The target was the nascent polypeptide-associated complex protein from Thermoproteota, or possibly one domain of it. Its site comprised an exposed β-strand edge and a largely hydrophobic surface between the sheet and the N-terminal helix.

Target sequence: MLRFNPNELKKQLKRLGLKNVDIETLEAEEIVIRKREGRELVLITPQALVVKMPGGALMLQAFAQQVEEREAGLETVGAEVSEEDVRLVAEQTGVSLEEARKALEEAEGDIAAAIMLIEERKRAGEGR

Starting 80-residue minibinder: SDEEEEERIRREIEEYMRLYQEILERMRRVARERNGDGENPLFVFVVVVHNPDDLEELLELLRIMVIVARMMFEQLKKSN

Structure prediction before any mutation:
């Protein structure tokens, strides 16, 4: 089983003159990457760390020997945009079906959020 | 002068990127040999949540990535 030692990393960084870097191990059972098409890439028992640079950059680096690809769970499913929802958003906002579809995709299937996105765009466009 | 410094940093970035890929390839080879047809290849993911402000910070991040990969490679070789 891979196991990372952050104190050894800090020692190596200091030797190379890389000071003031904040490094923490991320103790996770899984790292889940939820894709927009609804599939998940899951890293099983990963070795992961978070690096925070003095300049504000923040990085996660993870290693795993087991990876699964699966469908997202019901409570975590990325939005599947139905034609009925597209029509509803278009009717509520007065925009084209294509604009409604784009807003729904950006809102991950959340109708209320999609409507809010469209209404905010109308206000921004009109102010210009 | 500033152009010369930036070009030097870009060259170092390229060198560390190449080194990083070499380390990952060696890690994958060791992982493959230990698992055989078990198909537990080594997967490495890096996500930059807040981007570096300039090429120097990018180079520093890349150096850290290389050091981490080397440490993981040593752990992989020892793992039994």
């Amino acid at each position: 089983m891979l196991r990372f030692n952050p104190n050894e990393l800090k020692k190596q960084l200091k030797r190379l003159g890389l000071k003031n870097v904040d490094i923490e191990t991320l103790e996770a059972e899984e790292i889940v990457i939820r894709k927009r098409e609804g599939r998940e890439l899951v890293l099983i028992t990963p070795q992961a760390l978070v690096v925070k640079m003095p300049g504000g950059a923040l990085m996660l680096q993870a290693f795993a020997q087991q990876v699964e690809e699966r469908e997202a769970g019901l409570e975590t499913v990325g939005a599947e945009v139905s034609e009925e929802d597209v029509r509803l958003v278009a009717e509520q906002t007065g925009v084209s079906l294509e604009e409604a579809r784009k807003a729904l995709e950006e809102a991950e299937g959340d109708i209320a959020a999609a409507i809010m996105l469209i209404e905010e765009r109308k206000r921004a466009g009109e102010g210009r | 002068s500033d152009e010369e410094e930036e070009e030097r940093i870009r060259r170092e970035i390229e060198e560390y990127m190449r080194l990083y890929q070499e380390i990952l390839e060696r890690m994958r080879r060791v992982a493959r040999e230990r698992n055989g047809d078990g198909e537990n290849p080594l997967f490495v993911f890096v996500v930059v949540v807040h981007n570096p402000d300039d090429l120097e910070e990018l180079l520093e991040l890349l150096r850290i990535m290389v050091i981490v990969a080397r440490m993981m490679f040593e752990q992989l070789k020892k793992s039994n």

The binder's strand paired with the target backbone from Leu58 to Ala64, while its second helix lay across target residues including Phe4, Leu9, Leu13, Met53 and Phe63. All structures, and all verdicts on whether a mutation helped or harmed binding, were computed rather than measured. Each candidate was made from the best design so far, the incumbent, and compared with it.

## Candidate 1

L61F+A69L+M71A greatly reduced predicted binding and was discarded. Binder Met71 had rested against target Phe4, Glu8 and Leu9, whereas alanine reached only Gln12. Binder Phe61 kept target Met53 but exchanged Met59 for Ala57, and binder position 69 remained peripheral. Removing a long side chain beside the target helix was a plausible cause, although no mutation was tested alone.

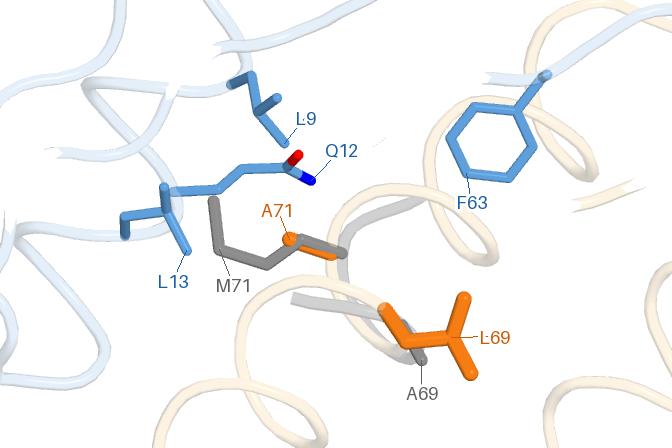
M71A and A69L near target Leu9, Gln12, Leu13 and Phe63, with the old binder laid onto the new pose (old side chains gray, new ones orange, target residues blue). Each close-up shows one of several predicted models, with close polar atoms joined by dashes; the text goes by what most predictions agree on, which may be fewer bonds.

## Candidate 2

With P41S+S79A, predicted binding was essentially unchanged, and the starting design remained the incumbent. Both binder positions lay in loops at the rim of the interface. Ser41, like the proline, only grazed target Gln65, and Ala79 lost a marginal contact with target Met1.

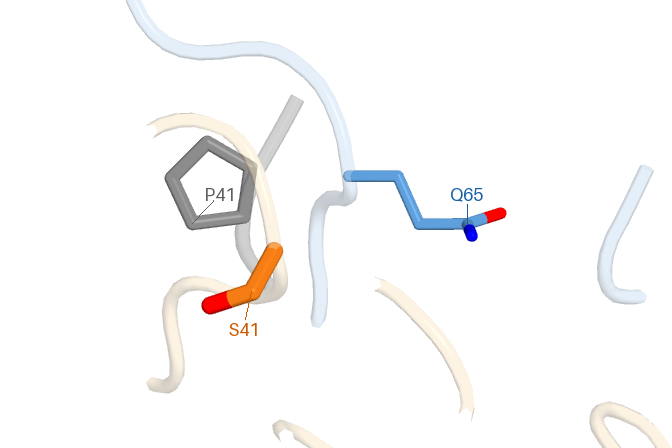
P41S beside target Gln65.

## Candidate 3

E57K+L76T weakened predicted binding and was not kept. Binder Glu57 had contacted target Met53 and hydrogen-bonded to the Gly55 backbone; lysine, whose side chain cannot accept a hydrogen bond, merely brushed this region. Binder Thr76 lost the leucine's contact with target Leu2, and binder His50 separated from target Ala57 and Leu58. Loosening at either end of the second helix could have contributed.

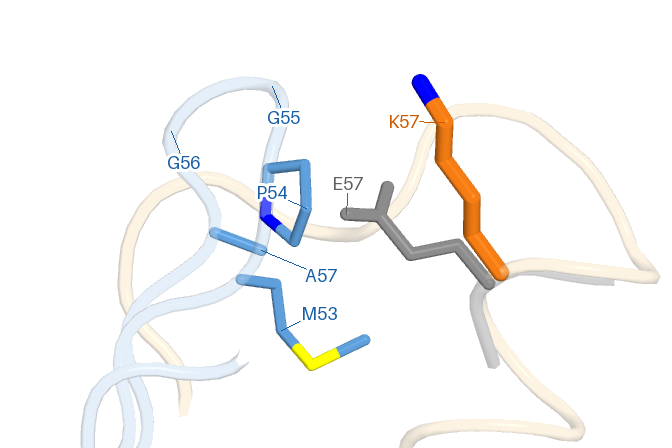
E57K beside the target segment from Met53 to Ala57.

## Candidate 4

Predicted binding was far weaker for N40D+F45Q+V47F+E60Y, which was rejected. In the incumbent, binder Phe45 and Val47 paired with target Ala62 and Leu60, with Phe45 also covering Ile33. Binder Glu60 lay against target Leu18 and Met53, and binder Asn40 was peripheral. The candidate could not be placed reliably on the target, so disruption of the paired strand remained a conjecture.

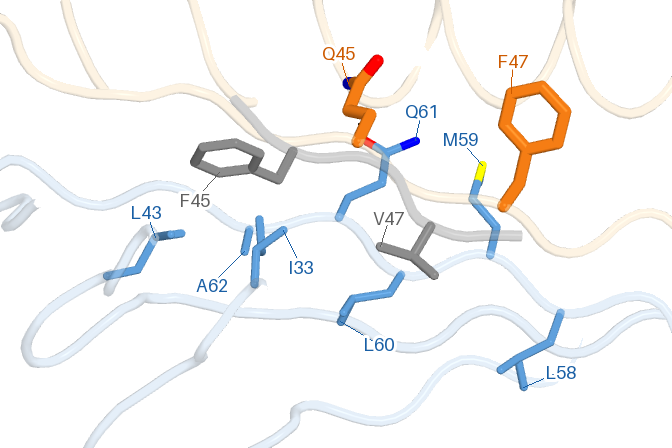
F45Q and V47F with target Ile33, Leu43 and the strand from Leu58 to Ala62.

## Candidate 5

L42M+F43H+V68I improved the modelled interface and became the incumbent. Binder Met42 settled against target Leu2, Phe63 and Gln65, which leucine had only skimmed. Binder His43 preserved the backbone hydrogen bond to target Ala64 and the contact with Val67, and added packing against Ala64. Binder Ile68 kept the valine's target neighbours, including Phe4, Leu49 and Phe63, and may have filled that hydrophobic space more completely. The individual contributions were not separated.

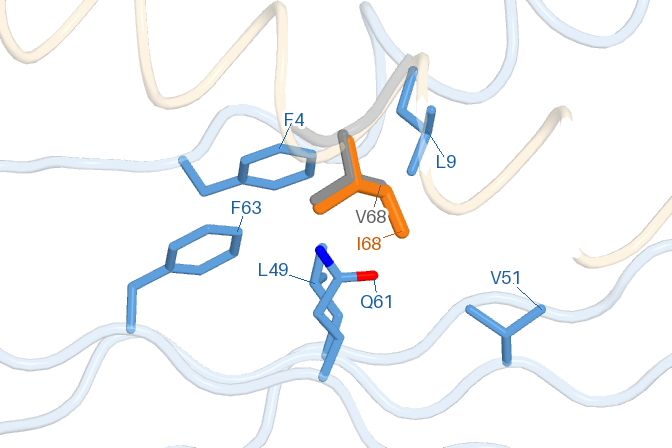
V68I among target Phe4, Leu9, Leu49, Gln61 and Phe63, with the old binder laid onto the new pose.

## Candidate 6

R18Q+Y20R+L58P sharply reduced predicted binding and was dropped. No dependable model of the complex emerged. Of the mutated binder residues, only Tyr20 had engaged the target steadily, through a hydrogen bond to Gln61. Its replacement may have mattered, but proline at binder position 58 could equally have distorted the second helix, since it lacks the backbone NH used in helical hydrogen bonding.

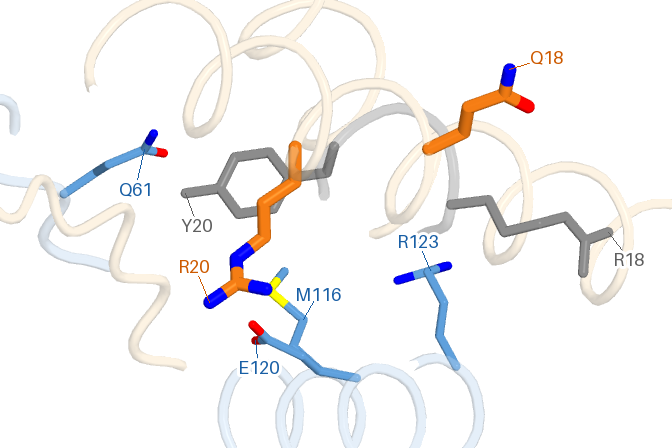
Y20R and R18Q laid onto the earlier design's pose, with target Gln61, Met116, Glu120 and Arg123.

## Candidate 7

For Y20R+E60R+L76E, predicted binding was much weaker, and the incumbent stood. Binder Tyr20 had bonded to target Gln61, while binder Glu60 and Leu76 had touched target Leu18 and Leu2, respectively. The new charges may have suited these uncharged partners poorly, but the candidate's position was too uncertain to assign new contacts.

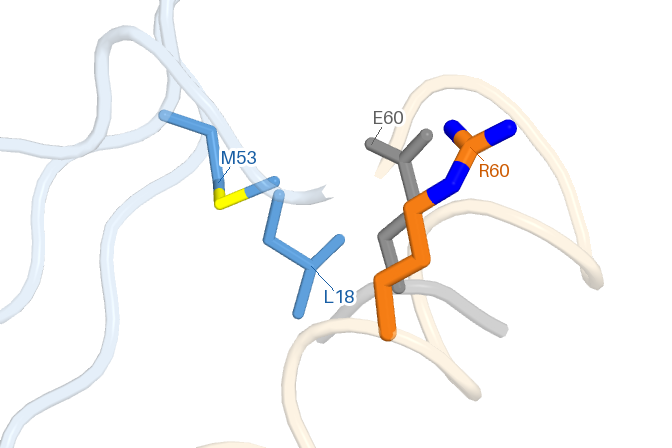
E60R near target Leu18 and Met53.

## Candidate 8

The modelled interface deteriorated with F45G+L58A, which was set aside. Binder Gly45 still formed the backbone hydrogen bond with target Ala62, but lost the ring's packing against Ile33, Leu41 and Leu43. Binder position 58 had no stable contact before or after. The uncovered hydrophobic patch was therefore the likelier cause, perhaps compounded by glycine's flexibility within a strand.

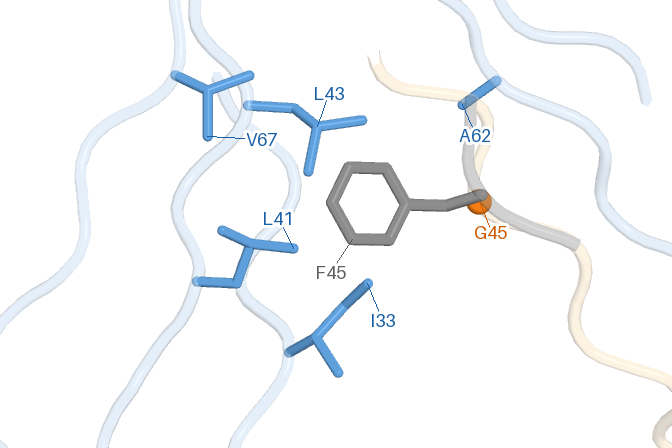
F45G opposite target Ile33, Leu41, Leu43 and Ala62.

## Candidate 9

V44W+I64E left predicted binding greatly reduced and was not carried forward. Binder Ile64 had nestled among target Leu13, Val21, Val51 and Met53, and binder Val44 had adjoined target Phe63. No trustworthy arrangement of the new complex was obtained. Burying a carboxylate in so nonpolar a pocket would be costly, although crowding by tryptophan could also have contributed.

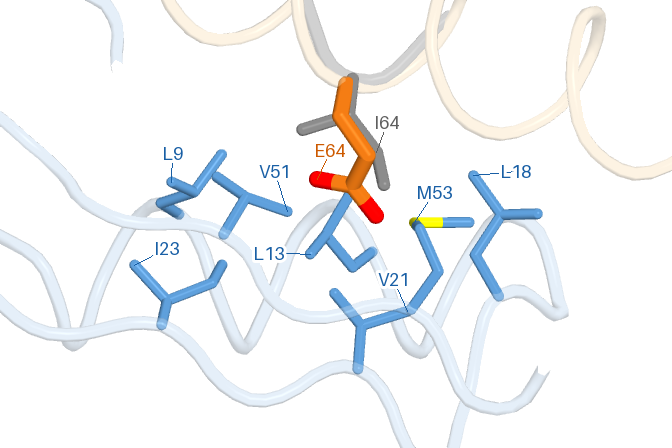
I64E laid onto the earlier design's pose, among target Leu13, Val21, Val51 and Met53.

## Candidate 10

With R10P+M65R+M72L, the modelled interface deteriorated severely, so the incumbent was retained. Binder Leu72 held target Phe4 and Phe63 but lacked the methionine's reach to Leu2 and Gln47. Binder Arg65 stayed on target Met59 and formed a salt bridge with Asp110, while binder Pro10 made a backbone hydrogen bond to target Gln92. These new partners lay outside the main site and evidently did not compensate for lost packing or possible proline strain in the first helix.

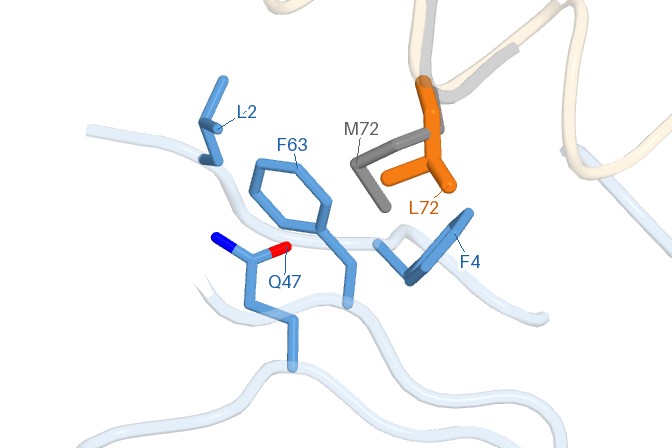
M72L with target Leu2, Phe4, Gln47 and Phe63.

## Candidate 11

Predicted binding was stronger with P41N+H50I, and both mutations were adopted. Binder Asn41 remained at the margin, as proline had been. Binder Ile50 kept target Ala57 but lost the histidine's packing and backbone bond with Leu58. Binder Val48 gained target Met59, while other nearby contacts lapsed. Isoleucine generally favors strands, but the contacts did not explain the gain.

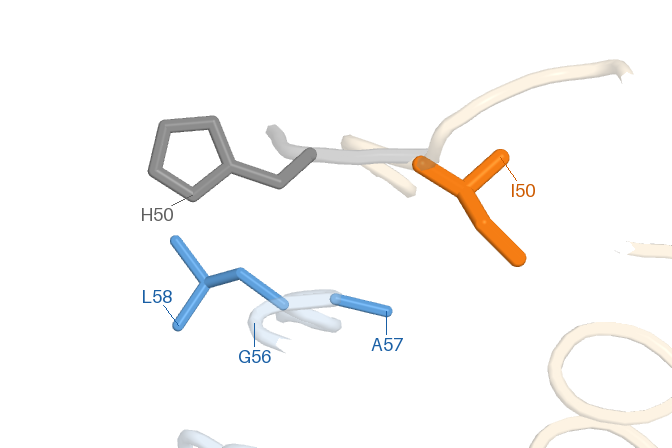
H50I beside target Gly56, Ala57 and Leu58.

## Candidate 12

V49L+N51P+E60D+Q75M improved predicted binding and replaced the incumbent. Where binder Gln75 had scarcely met the target's N-terminus, methionine lay against Leu2, Arg3 and Phe4. Binder Leu49 added side-chain contact with target Leu58, and binder Ile50 recovered the backbone bond to that residue. Binder Asp60 still touched target Leu18, and binder Pro51 grazed target Ala57. Better nonpolar coverage at both ends of the site probably contributed.

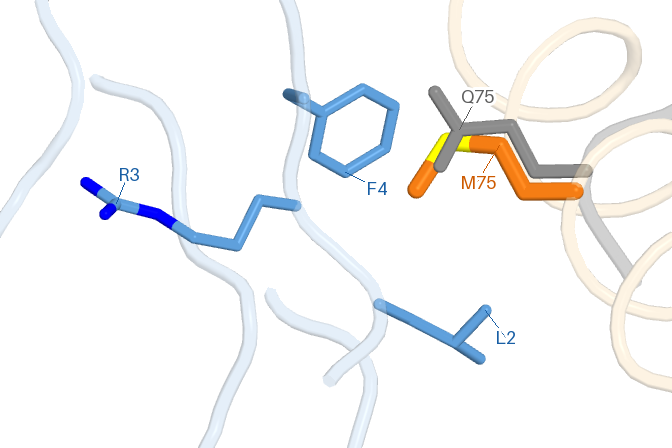
Q75M with target Leu2, Arg3 and Phe4.

## Candidate 13

The modelled interface improved with F45I+M71K, which became the incumbent. Binder Lys71 retained the methionine's contacts with target Phe4 and Leu9 and formed a salt bridge with Glu8. A long aliphatic chain ending in a positive charge appeared to suit this mixed surface, which alanine had failed to reach. Binder Ile45 kept target Leu43 and the Ala62 backbone bond but gave up Ile33 and Leu41. Neither mutation was examined alone.

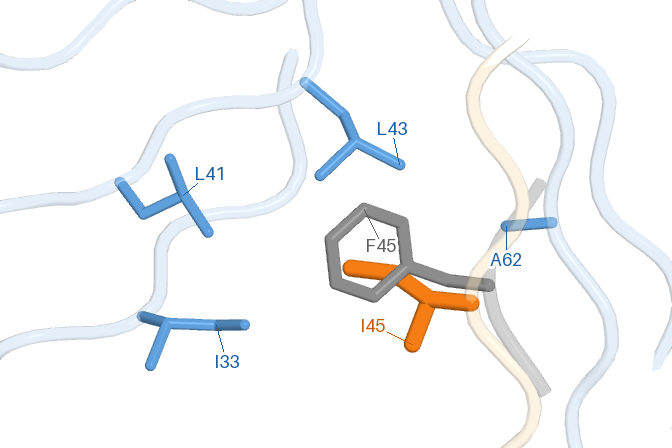
F45I opposite target Ile33, Leu41, Leu43 and Ala62.

## Candidate 14

V48F+L61A+S79L left predicted binding about the same and was not adopted. Binder Ala61 kept target Met53 but lost Met59, which binder Phe48 now covered more fully than valine had, so the changes may have offset each other. Binder Leu79 reached target Leu2, where serine had made no lasting contact.

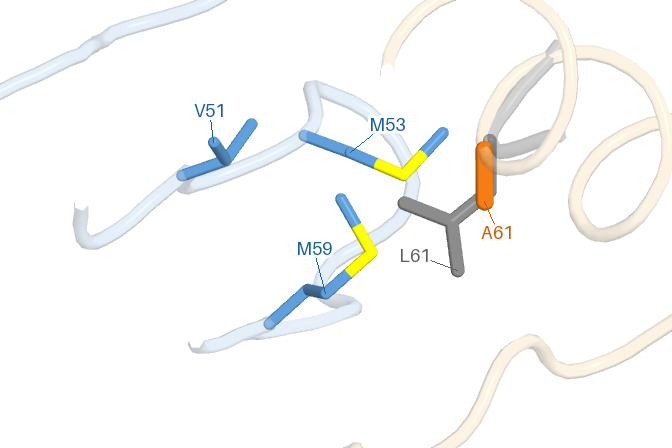
L61A near target Val51, Met53 and Met59.

## Candidate 15

M42R+V44I+I45D+D60E made predicted binding far weaker and was rejected. The strand slipped by one residue: backbone bonds to target Ala64 and Ala62 passed from binder positions 43 and 45 to 44 and 46. Binder Asp45 left target Leu43 and hydrogen-bonded to Gln61, which lost its bond with binder Tyr20. Binder Arg42 lost target Phe63, while binder Glu60 added target Met53. The slip may have served to keep the aspartate off the hydrophobic patch.

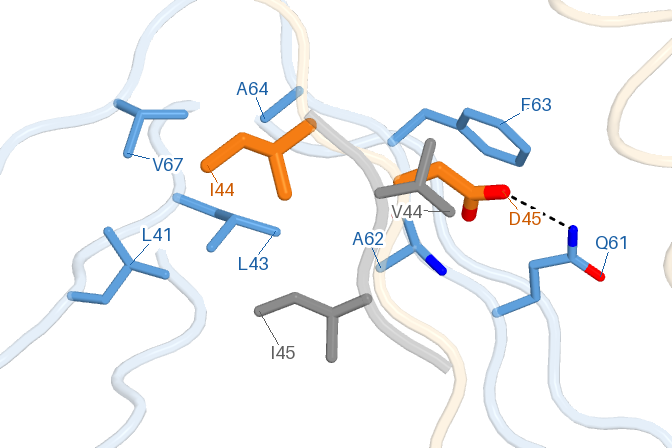
V44I and I45D with target Leu43, Val67 and the strand from Gln61 to Ala64.

## Candidate 16

Predicted binding was effectively unchanged by V48F+L61A, and the incumbent stayed. Contact with target Met59 again shifted from binder position 61 to Phe48, while Ala61 remained on target Met53. The resemblance to candidate 14 suggested that S79L had added little despite its extra contact.

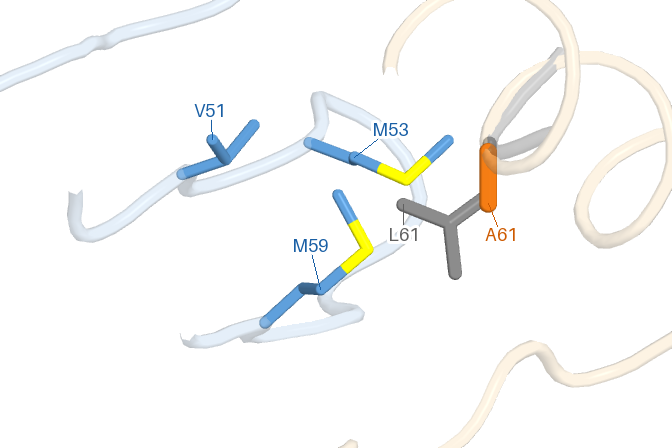
L61A with target Val51, Met53 and Met59.

## Overall best design

Candidate 13 was the best design, with a confidently modelled interface and far stronger predicted binding than the start. It carried P41N+L42M+F43H+F45I+V49L+H50I+N51P+E60D+V68I+M71K+Q75M.

Final sequence: SDEEEEERIRREIEEYMRLYQEILERMRRVARERNGDGENNMHVIVVVLIPPDDLEELLDLLRIMVIIARKMFEMLKKSN

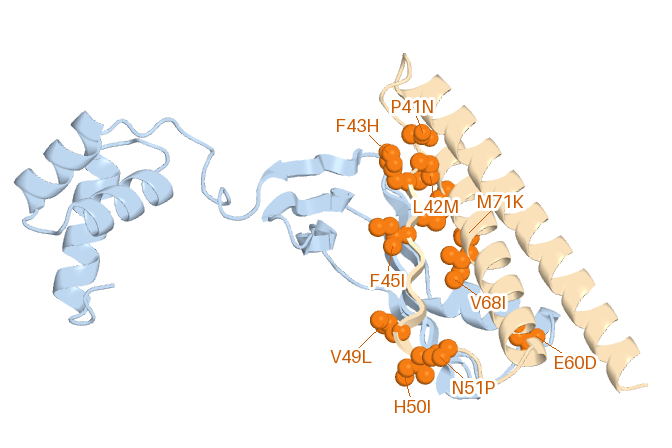
The whole final complex, with the target pale blue, the binder pale orange and side chains that differ from the start shown as orange spheres.

The predictions favored a binder strand paired in register, with positions 43, 45, 47 and 49–50 bonded to the backbone of target Ala64, Ala62, Leu60 and Leu58. Hydrophobic side chains accompanied this pairing: Ile or Phe at binder position 45 over target Leu43, binder Leu49 and Ile50 beside target Leu58, and binder Met42 and Val44 against target Phe63. From the first helix, binder Tyr20 hydrogen-bonded to target Gln61.

Along the binder's second helix, the favored pattern placed Ile64 and Ile68 in the hydrophobic groove and the longer Met72 and Met75 against target Phe4. Charges fitted at the borders, with binder Glu57 bonding to the target backbone at Gly55 and binder Lys71 pairing with target Glu8. Binder position 61 tolerated alanine when Phe48 accompanied it, and positions 41 and 79 appeared permissive.

Because mutations were tested in groups, these residue preferences remained inferences. The predictions disfavored candidates with glycine or polar residues at binder position 45, a charge at 64, lysine at 57, arginine at 20, shortened side chains at 71 or 72, polar replacements for Leu76, or proline within either helix.